Q: A lone phenylalanine, the only aromatic residue in a site made almost entirely of strands, sits on the bacterial cell shape protein CcmA. What makes an antibody Fv suit this surface?
The target is: MAKKDDFFKMGSQETVIGHTVKLKGNLKSQHDIVIDGELTGDIDSESTVTIGHGAIVSAGIKAKNVVISGNLEGDIDAEISVEITQTGKVLGNIKSASLSIDAGAFFEGQSSMKGTKEPPLKTAAEVQNKDNDIKPFFE
The starting Fv is: VH: EVQLVESGGGLVQPGGSLRLSCAASGFNITFFRIHWVRQAPGKGLEWVGWIYLDKGLTDYADSVKGRFTISADTSKNTAYLQMNSLRAEDTAVYYCARITYSTSYWGQGTLVTVSS VL: DIQMTQSPSSLSASVGDRVTITCRASQDVYKWLAWYQQKPGKAPKLLIYSADKLGSGVPSRFSGSGSGTDFTLTISSLQPEDFATYYCQQRLDLPLTFGQGTKVEIK

Predicted complex (target, then binder):
């Protein structure tokens, strides 16, 4: 007898922040989190985080999967996948096993694959010797 | 490369008006929050306001709300700070800045002096 | 509004010294705190974002720590070029607010 089946009078549990909500703080859930409003803070889910089309989010995100259709400023650490849909905009760094960027999406930041080869060490001394020379790794 | 250059500062009498410009290069201002931050002589930094053209959003510090207006001209890739009903306490170096989660790019600042 | 209070307002130290500057927020800002360095006549430069992450091109002698309401900027071995004023800034809520600044003078 599966105990999780005993509570299925309503699909999966999820947290939804509606489009009129402005939230400052952290969200942590074992389930899906959907942000359609404004949020500043950190988001930690064991499942999928969705940044809806009209959302304005400034957050570090840790999740299994992340789907971005709105505006996100922050770093993403996804166990499996990140998808930036046609309307999505991400400013920040992405770590994931898979990254999909639809035509029309905007991304400015670095992406690294989990379990990929480490980039060669590009002389840490050069970086330190150029203390005010800011060169984004993207453009 | 990302650059921001402010202009339009100067001397103005109390009650007067002045418009500052923030010319951006190396990026499209439409897709970034452009902030104005000021610093009175010998004092700390004070956030003035911001514009986020992509979302049609502006906001202002209470100290300038109703007197200052931030706008932009995307064809010139330039943001503006319109300052009306200026007061002596508005005397400061005014910076524009592109501030994101992990980066900030600031202009050199332009001095506004409000005195009789 | 979230008030940011820095301590000390000024200090003098020698090259090689370890310098610690603190910043306290009037309410929980989680890790949404930045540190800036400003040299005379120049615009501020980002040193630390998200409380403890090093900005691009910033020397590793700078580090940040803390979360919630209490934050610290540390310079592990002060260099002559570190003469500057340092500001914390909370980035959780509008209006964005800065600490009053800490002036570091090198003997």
């Amino acid at each position: 007898m599966a105990k999780k089946d005993d509570f299925f009078k309503m699909g999966s549990q999820e947290t939804v922040i509606g489009h009129t909500v402005k939230l400052k703080g952290n969200l942590k859930s074992q389930h899906d989190i959907v942000i359609d409003g404004e949020l500043t803070g950190d988001i930690d889910s064991e499942s999928t985080v969705t940044i809806g089309h009209g959302a304005i989010v400034s957050a570090g995100i840790k999740a299994k999967n992340v789907v971005i259709s709105g505006n996100l400023e922050g770093d993403i650490d996804a166990e499996i996948s990140v998808e930036i849909t046609q309307t999505g905009k991400v400013l920040g760094n992405i770590k994931s096993a898979s990254l999909s960027i639809d035509a029309g999406a905007f991304f400015e930041g670095q992406s690294s694959m989990k379990g990929t080869k480490e980039p060669p060490l590009k002389t840490a001394a050069e970086v330190q010797n150029k203390d005010n020379d800011i060169k984004p790794f993207f453009e | 490369e990302v650059q921001l250059v402010e202009s339009g500062g100067g001397l103005v009498q109390p009650g007067g008006s002045l418009r500052l410009s923030c010319a951006a290069s190396g990026f499209n201002i439409t897709f970034f929050r452009i902030h104005w931050v000021r610093q009175a002589p010998g004092k700390g930094l004070e956030w003035v306001g911001w514009i986020y053209l992509d979302k049609g959003l502006t906001d202002y510090a209470d100290s300038v709300k109703g007197r200052f207006t931030i706008s932009a001209d995307t064809s010139k890739n330039t943001a503006y700070l319109q300052m009306n009903s200026l007061r002596a306490e508005d005397t400061a170096v005014y910076y524009c800045a592109r501030i994101t989660y992990s980066t900030s790019y600031w202009g050199q600042g332009t001095l506004v002096t409000v005195s009789s | 509004d979230i008030q940011m209070t820095q301590s000390p307002s000024s200090l003098s130290a020698s090259v090689g010294d370890r310098v610690t500057i603190t910043c306290r927020a009037s309410q929980d800002v989680y890790k949404w705190l930045a540190w800036y360095q400003q040299k005379p006549g120049k615009a501020p430069k980002l040193l630390i974002y998200s409380a403890d992450k090093l900005g691009s091109g910033v020397p590793s002698r700078f580090s940040g720590s803390g979360s919630g309401t209490d934050f610290t900027l540390t310079i592990s071995s002060l260099q002559p070029e570190d003469f500057a004023t340092y500001y914390c800034q909370q980035r959780l809520d509008l209006p964005l607010t800065f600490g009053q600044g800490t002036k570091v003078e090198i003997k």

A: Every structure here is computed, and each verdict rests on a prediction rather than a measured affinity. HC and LC mark the binder's heavy and light chains, each numbered sequentially. Each variant is compared with the parent sequence, the best design so far.

Q: The first variant combines HC p.Lys55Trp, HC p.Tyr101Leu and LC p.Arg91His. The lysine rests on target Ile56 and Asn71, the tyrosine covers Glu73, Gly74 and Asp75, and the arginine grazes Thr40. What happens?

A: It ranks far worse, and no reliable complex emerges. Losing two positive charges and a broad aromatic contact may be too much, but the substitutions cannot be judged separately.

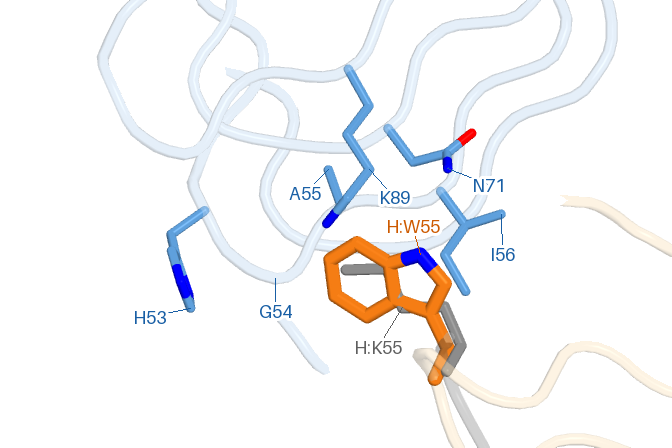
HC p.Lys55Trp is shown near target Ile56, Asn71 and Lys89, with the old side chain gray, the new one orange and target residues blue. Each close-up shows one of several predicted models, with close polar atoms joined by dashes; only those that persist from model to model count as bonds in the text.

Q: What about HC p.Phe32Ile, HC p.Ile99Val and LC p.Tyr30Phe? HC Phe32 lies against target Leu91, Phe106 and Glu108, HC Ile99 has no lasting contact, and LC Tyr30 covers Gly25 and Asn26.

A: This is a better predicted binder and becomes the parent sequence. HC Ile32 keeps only Leu91, HC Val99 makes no steady contact, and LC Phe30 covers the same pair. Two hydrogen bonds to target Lys89 and a salt bridge to Asp75 disappear, while HC Phe31 and Asp54 settle against Lys89. These contacts do not explain the gain.

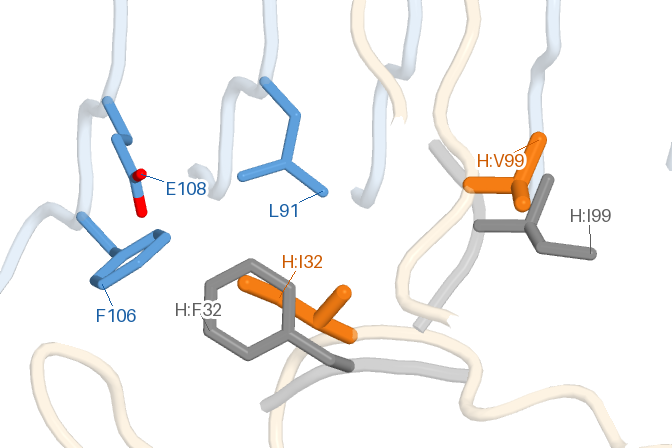
HC p.Phe32Ile and p.Ile99Val are shown with target Leu91, Phe106 and Glu108.

Q: Next come HC p.Leu57Ile, where the leucine brushes target Ile56, and HC p.Tyr101His, at the ring covering Glu73 through Asp75.

A: Computed binding goes down. HC Ile57 still only brushes Ile56, while HC His101 keeps the packing and adds hydrogen bonds to Glu73 and Asp75. Those bonds may not repay the cost of shedding water, though either substitution could be responsible.

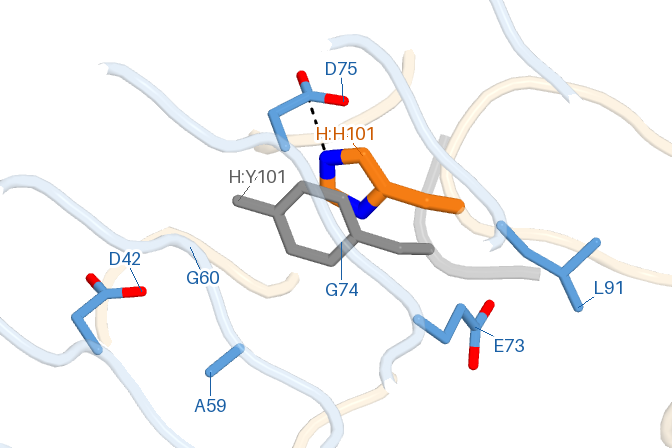
HC p.Tyr101His is shown with target Glu73, Gly74 and Asp75.

Q: LC Trp32 spreads over target Thr40, Gly41, Ser58 and Ala59. How does LC p.Trp32Gln fare?

A: The modelled interaction gets much stronger, and the substitution is kept. LC Gln32 touches only Gly41, but HC Tyr101 now reaches target Ala59 and hydrogen-bonds to the Gly60 backbone. The bulky indole probably kept that tyrosine from settling against the strand.

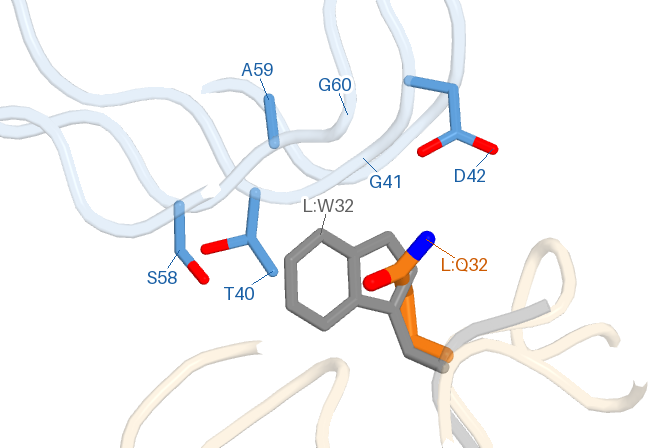
LC p.Trp32Gln is shown with target Thr40, Gly41, Ser58 and Ala59.

Q: And LC p.Phe30Thr with LC p.Leu92Tyr? The phenylalanine covers target Gly25 and Asn26, and the leucine leans on Lys24.

A: That pair is a much poorer predicted binder. LC Tyr92 hydrogen-bonds to the backbone of Lys24 and Gly25 and contacts Thr40, but LC Thr30 hardly reaches the target and LC Gln32 leaves Gly41. Threonine may be too short, or tyrosine may displace the neighboring loop.

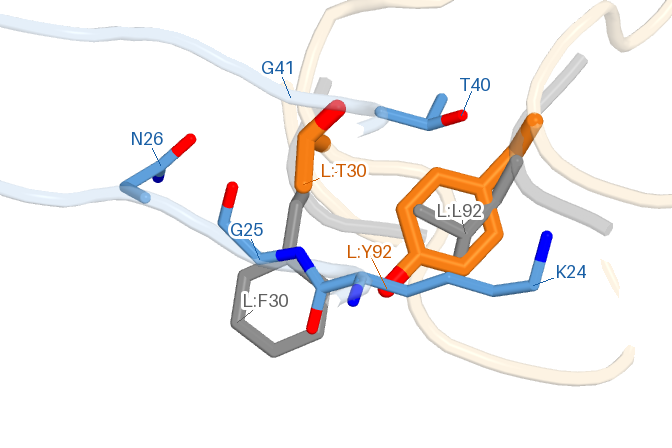
LC p.Leu92Tyr and p.Phe30Thr are shown with target Lys24, Gly25, Asn26 and Thr40.

Q: LC Ser50 just grazes target Asp42. What does LC p.Ser50Arg do?

A: Computed binding stays about level, so the parent sequence stands. The arginine forms a salt bridge with Asp42, but pairing in place of hydration, and restraining a flexible side chain, may cancel the benefit.

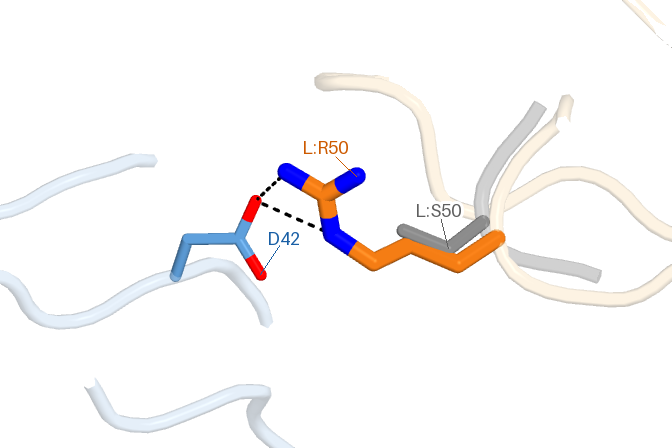
LC p.Ser50Arg is shown with target Asp42.

Q: HC p.Gly26Gln changes a CDR-H1 residue with no steady target contact. What follows?

A: It ranks about the same and is not kept. The glutamine finds no partner either, which probably explains the indifference.

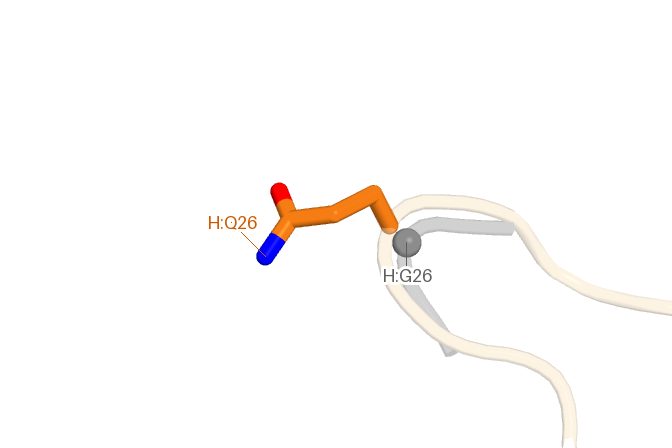
HC p.Gly26Gln is shown with no target residue close enough to draw.

Q: What of LC p.Phe30Leu, at the ring over target Gly25 and Asn26?

A: The modelled interaction is essentially unchanged, and phenylalanine stays. Leucine retains Gly25 but loses Asn26, suggesting that a sizeable nonpolar group suffices here.

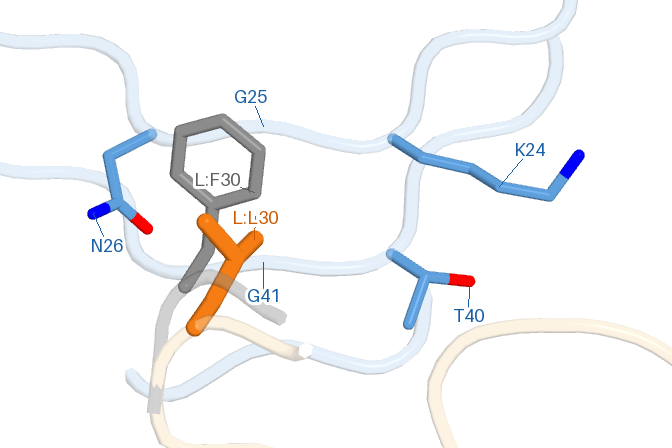
LC p.Phe30Leu is shown with target Gly25 and Asn26.

Q: Now take HC p.Phe31Leu, LC p.Leu92Phe and LC p.Asp93Phe. HC Phe31 touches target Lys89 and Phe106. Both LC residues meet Lys24, the aspartate through a salt bridge.

A: Together they are predicted to impair binding severely, leaving no dependable pose. Replacing the charge partner of Lys24 and crowding two rings beside it is a plausible cause, though none of the three is isolated.

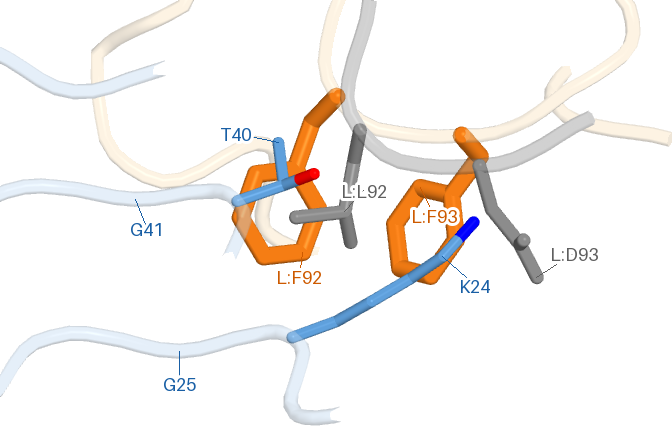
LC p.Leu92Phe and p.Asp93Phe are shown with target Lys24, Gly25 and Thr40.

Q: How about HC p.Phe27Leu with HC p.Asp54Asn? The phenylalanine skims target Glu108, while the aspartate hydrogen-bonds to Asn71 and lies against Lys89.

A: Computed binding drops sharply. HC Leu27 has no lasting contact, HC Asn54 scarcely meets Asn71, and HC Lys55 loses Asn71 too. The negative charge near Lys89 probably matters, although HC Phe27 may also support its loop.

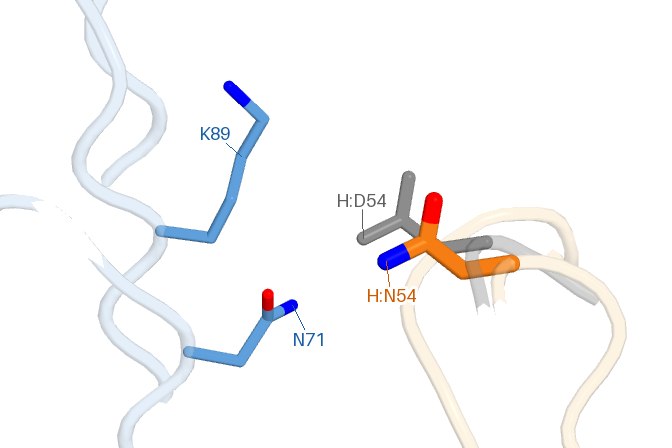
HC p.Asp54Asn is shown with target Asn71 and Lys89.

Q: Another variant pairs HC p.Phe31Leu with HC p.Ile32Phe. At present HC Phe31 touches target Lys89 and Phe106, and HC Ile32 only Leu91.

A: This is predicted to improve binding, and both substitutions are carried forward. The restored HC Phe32 spans Leu91, Phe106 and Glu108, while HC Leu31 keeps Phe106 and hydrogen-bonds to Lys89 through its backbone. Lys89 also gains a hydrogen bond from HC Tyr52 and a salt bridge from HC Asp54, which releases Asn71. Leucine beside a ring seems to fit this patch well, so HC Leu31 is unlikely to explain the earlier collapse alone.

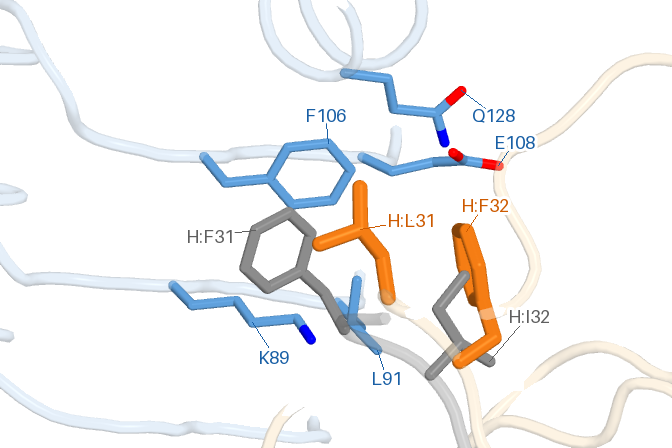
HC p.Phe31Leu and p.Ile32Phe are shown with target Lys89, Leu91, Phe106 and Glu108.

Q: Consider HC p.Phe32Arg, HC p.Tyr52Pro and LC p.Gln32Glu. The phenylalanine covers target Leu91, Phe106 and Glu108, the tyrosine hydrogen-bonds to Asn71 and Lys89, and the glutamine touches Gly41.

A: The variant ranks far worse, with no trustworthy placement on the target. Arginine brings charge to a largely nonpolar patch, proline cannot make the tyrosine's bonds, and glutamate adds charge near target Asp42. Any could contribute.

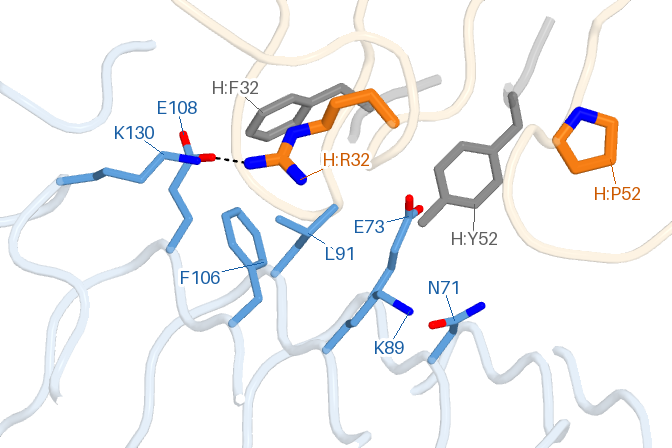
HC p.Phe32Arg and p.Tyr52Pro are shown with target Asn71, Lys89, Leu91, Phe106 and Glu108.

Q: LC p.Phe30Tyr returns the hydroxyl to the ring on target Gly25 and Asn26. Does it matter?

A: Predicted binding barely moves, so phenylalanine remains. Tyrosine covers the same residues, and its hydroxyl appears dispensable.

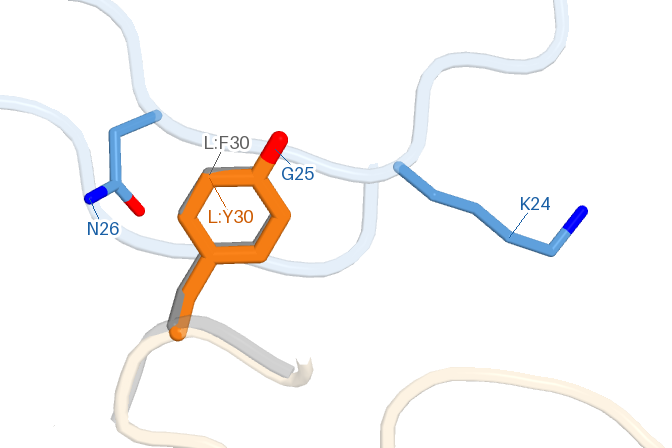
LC p.Phe30Tyr is shown with target Lys24, Gly25 and Asn26.

Q: What about HC p.Leu31Val with HC p.Tyr52Glu? The leucine meets target Phe106 and, through its backbone, Lys89. The tyrosine bonds to Asn71 and Lys89.

A: The modelled interaction gets much weaker. HC Val31 preserves both contacts. HC Glu52 forms a salt bridge with Lys89, but loses Asn71 and sits close to target Glu73, against which HC Arg33 no longer packs. Repulsion between the glutamates is the likelier cause, though valine is not tested alone.

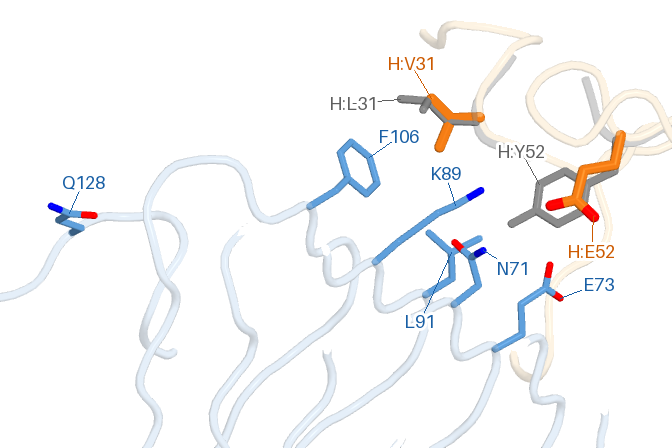
HC p.Leu31Val and p.Tyr52Glu are shown with target Asn71, Glu73, Lys89 and Phe106.

Q: Which design comes out best?

A: The one carrying HC p.Phe31Leu, HC p.Ile99Val, LC p.Tyr30Phe and LC p.Trp32Gln. It ranks far better than the start and has a confidently predicted interface.
Its sequence is: VH: EVQLVESGGGLVQPGGSLRLSCAASGFNITLFRIHWVRQAPGKGLEWVGWIYLDKGLTDYADSVKGRFTISADTSKNTAYLQMNSLRAEDTAVYYCARVTYSTSYWGQGTLVTVSS VL: DIQMTQSPSSLSASVGDRVTITCRASQDVFKQLAWYQQKPGKAPKLLIYSADKLGSGVPSRFSGSGSGTDFTLTISSLQPEDFATYYCQQRLDLPLTFGQGTKVEIK

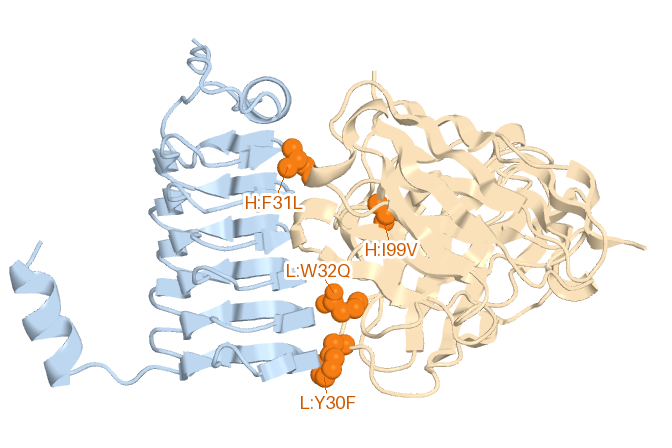
The whole final complex is shown with the target pale blue, the binder pale orange and side chains differing from the start as orange spheres.

Q: So what does this target want from a binder?

A: The predictions favor nonpolar cover for target Leu91 and Phe106, supplied by HC Leu31 and Phe32, surrounded by matched charges. HC Asp54 pairs with target Lys89, HC Arg33 with Glu73, HC Arg98 with Glu108, and LC Asp93 with Lys24. HC Tyr52 links Asn71 and Lys89, and HC Lys55 rests on Ile56 and Asn71.

HC Tyr101 lies across target Ala59 and Glu73 through Asp75, apparently helped by glutamine replacing tryptophan at LC position 32, the clearest single gain. LC position 30 accepts phenylalanine, tyrosine or leucine over Gly25.

The predictions discourage an acid beside target Glu73, removal of the acids facing its lysines, and aromatic bulk at LC position 92, although those warnings come from combined substitutions. An extra salt bridge or hydrogen bond does not by itself ensure a better predicted binder.